Q: What is the target, and where does the binder sit?

A: The target is RNA 2',3'-cyclic phosphodiesterase from Aquifex aeolicus. The binder, a nanobody, starts on strands and loops that mix positively charged and hydrophobic side chains. All structures and outcomes here are computed, and none is measured.

Q: Here is the target sequence: MKVVRAFVGFFTSKSINEVAERIKKEVDLKIMGKWVEPQNVHMTLQFLGDITEAQAIEVIKNLQEISKKNIPFRIKYKGLGVFPDVKRPRVLWIGVSEGANKLTNLAKEVARLNAKKGIIPKNSKNFVPHVTICRIKSYDRKTLNELLRKYRTVEFGEDEVNKIALISSTLTSVGPIYTVVEEFYLGG

And here is the starting nanobody: QVQLVESGGGMVQPGGSLRLSCAASGFTFSYYDMSWVRRAPGKGPEWVSTIDSSGDYTSYADSVKGRFTISRDNAKNTLYLQMNSLKPEDTALYYCARDLGEWGYGTEFDHWGQGTQVTVSS

The predicted pose of the binder on its target:
């Protein structure tokens, strides 16, 4: 039985897709790791890990149901943050200001319906809306602290969240390749 | 079913060495970062070390840098921790943990083993 590595989410618009490259150049090797390429910049609502084809079918059914119950909404991208915290930064990300509550509610509904089908969420309780720009492997602490301070109130752009998708990933030697398995437009 | 089984703990004198192993099953091991976490008596969990999914990048808590080495063998689904120059303060129950990375949203680990006891005393 074939499994795929998958998540539920959507790709971001052009307005923020190149932020990772711009910040990578600004920090000039003082923050190193896997910087996200423009075509891979995305918002994750639920990471699924390894799922079977049967599980993927159930997720697709749930996403179709959810898409009928939700209308498109605006989000604004603001600020930089890290996970888990500034003492041990492993993920550098762009935050969400406007629309963060709607994203959180959407992620909770995705997780709830998938859990009913035995597709256990990978930690939906602590969901934080974010767009990853670098998976940090090493960093200069002064550079990171200054970066987070500089960008705390900076708005990077906005998006209309008008679709949700099941997206699979394939790891290659040059990074992940993401493929839309199925997507649904929000329309209520 | 995700399973993580630690082994290799024991009692050693200060300055001694131990090598811990963690056998992983029930998931695609090579897709996940992995960590060692320890819990001393009466204390909360303390992160020790992380290795990324490919094995190319490692990181260590300041308290163990230069003394501990994390490694992995993705063909054998096994995580290792080589512990040298052990100190009494390294005494703890050591856990192998599956690391969520960005998917944890600030919560780092979703599965833990039963742990293996390391005791450093004269």
């Amino acid at each position: 039985m074939k499994v795929v590595r998958a998540f539920v989410g959507f790709f971001t618009s052009k307005s923020i897709n190149e932020v990772a490259e711009r910040i990578k150049k600004e920090v000039d090797l003082k923050i190193m790791g896997k910087w996200v390429e423009p075509q891979n910049v995305h918002m994750t609502l639920q990471f699924l890990g390894d799922i079977t084809e049967a599980q993927a079918i159930e997720v697709i059914k749930n996403l179709q149901e959810i898409s009928k119950k939700n209308i498109p909404f605006r989000i604004k991208y603001k600020g930089l943050g890290v996970f888990p915290d500034v003492k041990r930064p492993r993920v550098l990300w762009i935050g969400v200001s406007e629309g963060a509550n709607k994203l959180t509610n959407l992620a909770k509904e995705v997780a709830r319906l998938n859990a009913k089908k035995g597709i256990i969420p990978k930690n939906s309780k602590n969901f934080v809306p974010h767009v990853t720009i670098c998976r940090i492997k090493s960093y200069d602490r002064k550079t990171l602290n200054e970066l987070l301070r500089k960008y705390r109130t900076v708005e990077f752009g906005e998006d209309e969240v008008n679709k949700i998708a099941l997206i699979s990933s394939t790891l290659t030697s040059v990074g992940p390749i993401y493929t839309v398995v199925e997507e649904f437009y929000l329309g209520g | 079913q995700v399973q993580l089984v630690e082994s290799g703990g024991g009692m050693v004198q200060p300055g001694g060495s131990l090598r811990l192993s963690c056998a992983a099953s029930g998931f695609t091991f090579s897709y996940y970062d992995m960590s060692w976490v320890r819990r001393a008596p009466g204390k909360g969990p303390e992160w020790v070390s992380t290795i990324d999914s490919s094995g190319d990048y490692t990181s260590y808590a300041d308290s163990v840098k230069g003394r501990f080495t994390i490694s992995r063998d993705n063909a054998k689904n096994t995580l290792y921790l080589q512990m040298n120059s052990l100190k009494p303060e390294d005494t703890a129950l050591y856990y192998c943990a599956r690391d969520l990375g960005e998917w944890g949203y600030g919560t780092e680990f979703d599965h833990w083993g039963q742990g293996t006891q390391v005791t450093v005393s004269s």

Numbering each chain sequentially, with no antibody scheme, what holds them together?

A: Binder Asp33, Asp52, Asp99, Glu102 and Glu108 form salt bridges with a basic patch of target Arg88, Arg90, Arg135 and Lys137. In the binder's CDR3 loop, Trp103 and Tyr105 rest against target aromatic rings.

Q: What does Y105W do in the first round?

A: Predicted affinity is about the same, so the start remains the baseline, the best design so far. Tyrosine contacts target Phe83, Asn126, Phe127, Val128 and His130. With the larger tryptophan the pose shifts, and the ring meets Phe83, Lys125 and Val128, apparently an even trade.

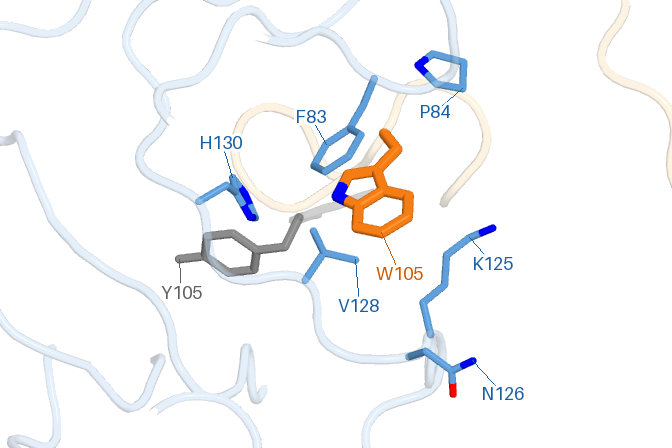
Y105W near target Phe83, Lys125 and Val128, with the old side chain gray, the new one orange and target residues blue. Here and below, any dashes link polar atoms that lie close in one sampled model; a bond that most other predictions lack is treated as absent in the text.

Q: And W103Y, in the same loop?

A: Again predicted affinity hardly moves, and the change is dropped. The smaller ring keeps target Phe47 but loses Thr44, while the residue's backbone gains a hydrogen bond to target Asn123.

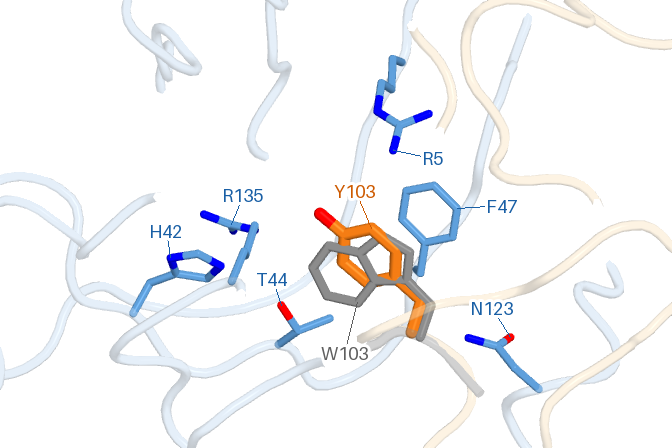
W103Y beside target Thr44, Phe47 and Asn123.

Q: What if G101A, W103Y and Y105W come together?

A: Predicted affinity is higher, making this the baseline. The binder repositions, and residue 103 leaves target Thr44 and Phe47 for Pro84, Arg90 and Val91. Binder Trp105 only grazes the target, as does Ala101, like the glycine before it. Elsewhere, binder Tyr32 gains target Leu171. Alanine may restrict the loop's flexibility, but it is not tried alone, so the credit belongs to the combination.

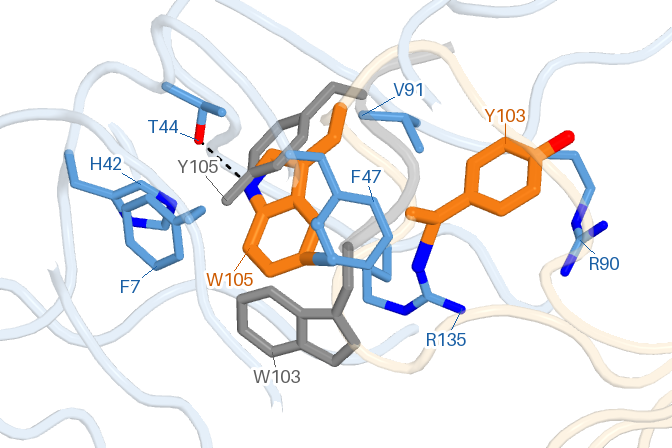
Y105W and W103Y, with target Phe47, Arg90 and Val91.

Q: From there, how about T50D in CDR2, with Y103E and W105Y?

A: The design is level with the baseline in predicted affinity, so nothing carries forward. Asp50 forms salt bridges with target Arg88 and Arg90, which threonine only brushes. Glu103 exchanges the tyrosine's contacts for target Arg5 and Phe47, and Tyr105 meets target Phe83, Lys125 and Val128. In the shifted pose, binder Glu108 loses its bridge to Arg88, so gains and losses may cancel.

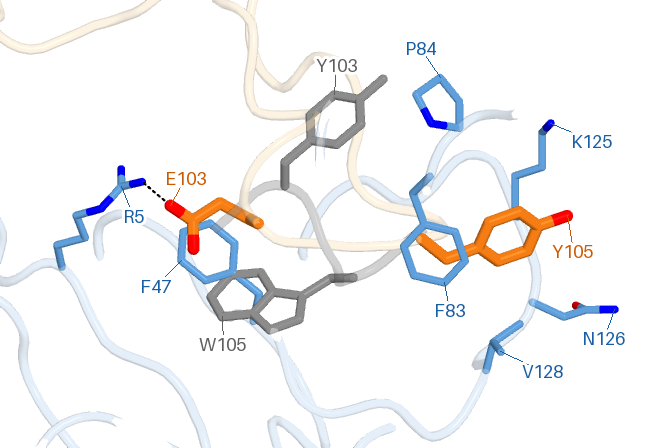
W105Y and Y103E among target Arg5, Phe47, Phe83 and Val128.

Q: What comes of G104I and E108Y in CDR3?

A: They give lower predicted affinity and are discarded. Glycine at 104 lightly touches target His130, whereas isoleucine lies against Arg90, and binder Tyr103 moves off Pro84 and Arg90. Tyr108 finds no lasting partner to replace the glutamate's salt bridge with target Arg88. Either the added bulk or the lost charge could be responsible.

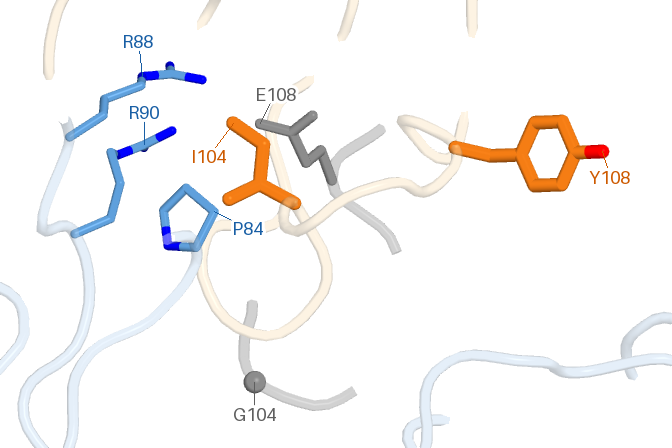
G104I and E108Y with target Pro84, Arg88 and Arg90.

Q: And L100Q with A101G?

A: Predicted affinity is lower, and the baseline stands. Gln100 keeps the leucine's contact with target Phe47 and adds a hydrogen bond to Arg5, while residue 101 still makes only glancing contact. However, binder Tyr103 loses target Pro84, Arg90 and Val91. A more flexible loop may hold that ring less well.

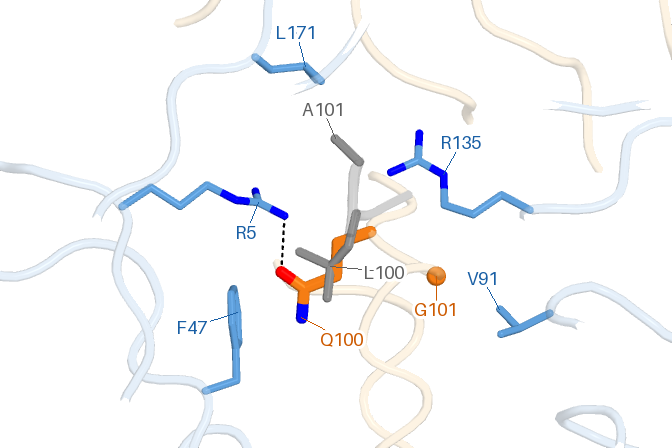
L100Q and A101G near target Arg5, Phe47, Val91 and Arg135.

Q: What about F27R in CDR1, with A101G and G104S?

A: This set has lower predicted affinity too, and is left behind. Neither residue at 27 holds a target contact. The backbones of Gly101 and Ser104 now hydrogen-bond to target Arg135, where their predecessors scarcely engage the target. Yet the pose shifts and binder Tyr103 loses the same packing, which may outweigh the new bonds.

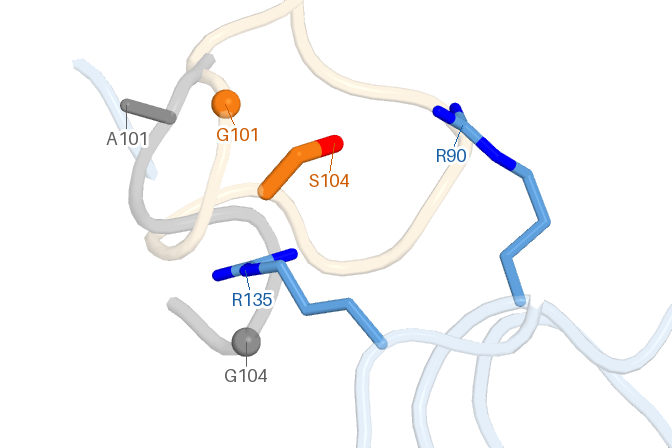
G104S and A101G beside target Arg90 and Arg135.

Q: How does a round with S59Y, L100I and E108D fare?

A: Predicted affinity comes out higher, and all three enter the baseline. In CDR2, Ser59 has no stable contact, but tyrosine reaches target Arg90 and hydrogen-bonds to the backbone of Ile136. Its ring suits arginine's flat face, and its hydroxyl offers a polar tip. Ile100 gives up target Phe47, while Asp108 preserves the bridge to Arg88. The pose also shifts, bringing binder Thr28 onto target Asp50. Tyr59 is a plausible contributor, though no change is isolated.

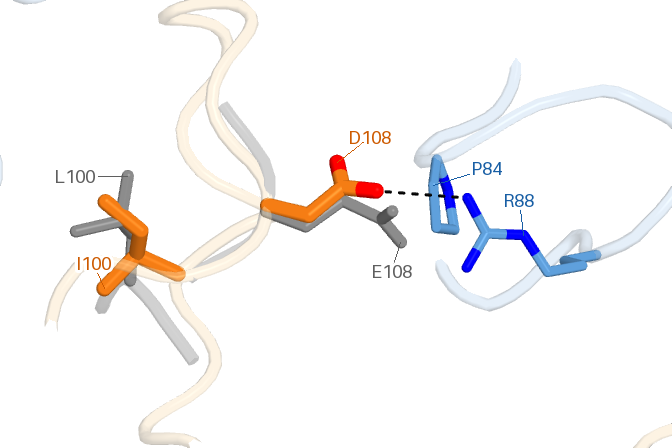
E108D and L100I, with target Pro84 and Arg88.

Q: What happens with Y59W and I100M?

A: Predicted affinity is far lower, so the pair is rejected. Trp59 still lies against target Arg90 but loses the hydrogen bond to Ile136. Met100 reaches target Phe47, which isoleucine does not. The binder moves, and its Thr28, Tyr31 and Tyr32 lose packing around target Gly49 and Asp50. The tyrosine's hydrogen bond may help anchor the pose.

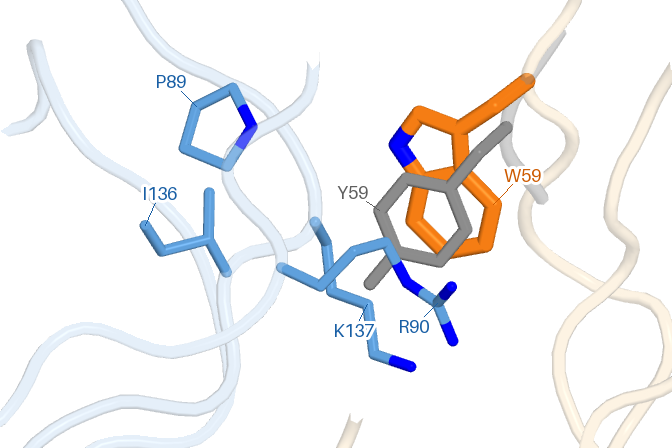
Y59W beside target Arg90, Ile136 and Lys137.

Q: And S53P and D56E in CDR2, together with I100M?

A: Here predicted affinity is higher, and this becomes the baseline. Pro53, like serine, only skims target Leu171. The longer Glu56 forms a salt bridge with target Lys137, which aspartate hardly reaches, and flexible, hydrophobic Met100 again settles against Phe47. Binder Tyr31 and Tyr32 add contacts with target Val3 and Asp50, respectively. Since methionine fits here, Trp59 looks the likelier cause of the previous round's loss.

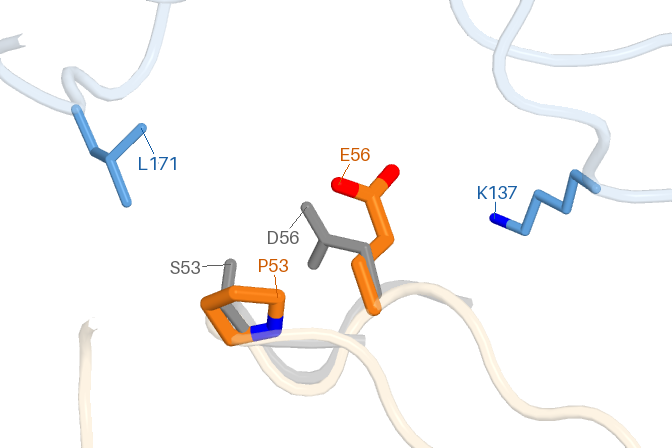
D56E and S53P with target Lys137 and Leu171.

Q: What does the reversal E56D do alone?

A: It leaves predicted affinity essentially unchanged, and the baseline keeps Glu56. The bridge to target Lys137 fades to a light touch, so that bridge seems to add little, perhaps because water competes for both charges.

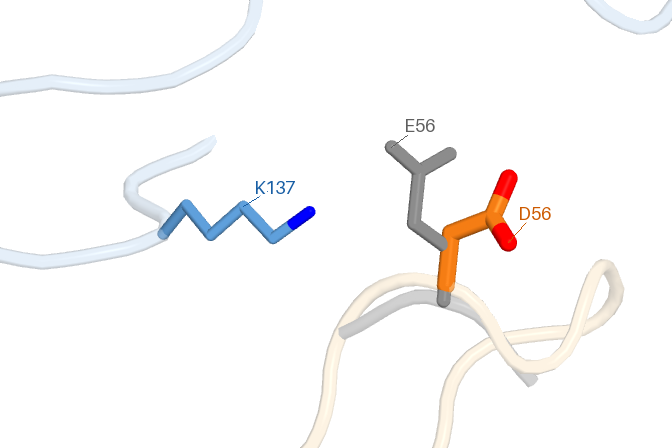
E56D next to target Lys137.

Q: And P53S and E56D, plus H111Y in CDR3?

A: There is no clear difference in predicted affinity, and the baseline holds. Ser53 loses a faint contact with target Leu171, the Lys137 bridge goes, and Tyr111 meets target Pro121 where histidine has no steady partner. This points to Met100 as the useful part of the earlier trio, although Tyr111 could be masking a loss.

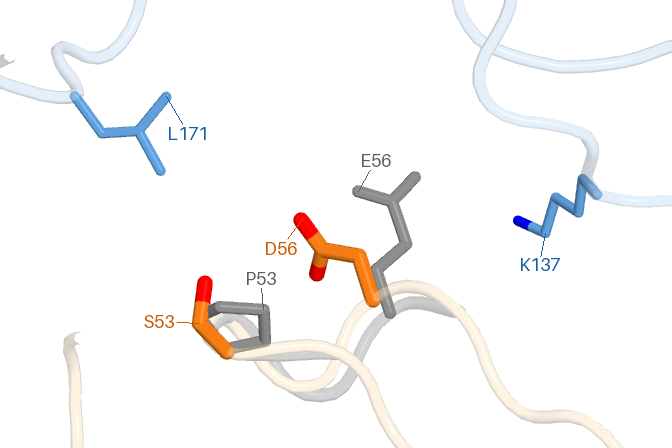
E56D and P53S near target Lys137 and Leu171.

Q: What about F27R with G104Y?

A: The result is much lower predicted affinity, and neither is kept. Arg27, like phenylalanine, only brushes the region around target Asp50. Tyr104 contacts target Asn123, Ser124, Asn126 and Phe127, but the glycine's backbone hydrogen bond with target Val128 disappears. In the altered pose, binder Thr28 also loses its hydrogen bonds to Asp50. Glycine may allow a close backbone approach that a large ring prevents.

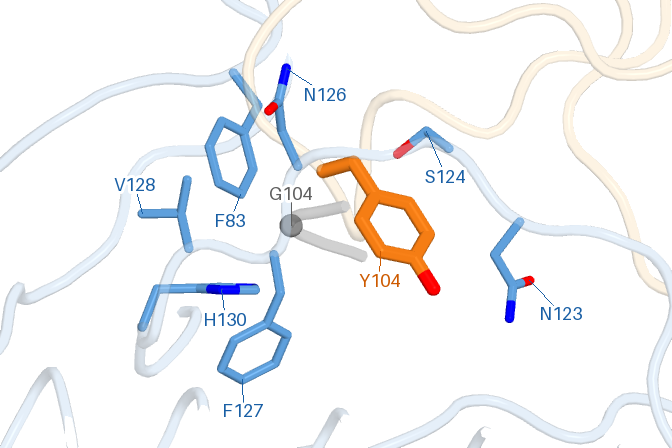
G104Y among target Asn123, Asn126, Phe127 and Val128.

Q: And S54E and E56D, with K65E in the framework?

A: Predicted affinity is slightly lower, so the baseline stays. Glu54 grazes target Leu171 and Thr172, where serine has no regular contact, and residue 65 has none in either form. Asp56 loses the Lys137 bridge, but that alone makes little difference. The contacts do not explain this small decline.

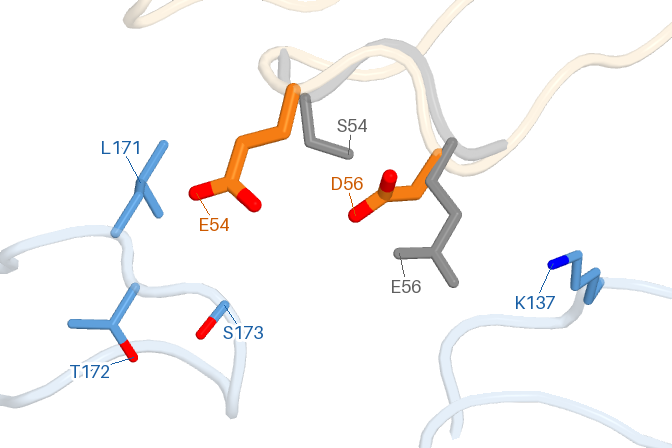
E56D and S54E with target Lys137, Leu171 and Thr172.

Q: Which design is best overall?

A: It carries S53P, D56E, S59Y, L100M, G101A, W103Y, Y105W and E108D. Its predicted affinity is far higher than the start's, and its interface is modelled with confidence.

Its sequence is: QVQLVESGGGMVQPGGSLRLSCAASGFTFSYYDMSWVRRAPGKGPEWVSTIDPSGEYTYYADSVKGRFTISRDNAKNTLYLQMNSLKPEDTALYYCARDMAEYGWGTDFDHWGQGTQVTVSS

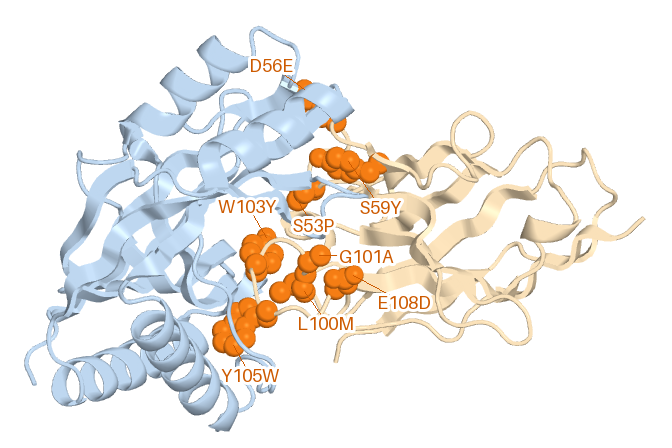
The final complex, with the target pale blue, the binder pale orange and side chains that differ from the start as orange spheres.

Q: So what does this target want from a binder?

A: The predictions favor acidic side chains at binder positions 33, 99, 102 and 108, facing target Arg88, Arg90 and Arg135. They also favor Tyr59 reaching target Arg90 and the Ile136 backbone, with binder Thr28, Tyr31 and Tyr32 gathered around target Asp50.

In CDR3, the favored pattern is small residues beside larger hydrophobic ones. Ala101 sits against target Pro84, Gly104 bonds to the backbone of target Val128, and Met100 and Tyr103 cover target Phe47. Trp105 lies against target Ala107, Lys108, Ala111 and Phe127.

Designs with bulk at 104, tryptophan at 59, tyrosine at 108 or a return to glycine at 101 are disfavored, though each of those changes comes with others. Extra salt bridges do not reliably raise predicted affinity, so a new contact is best judged by what happens to the rest of the interface.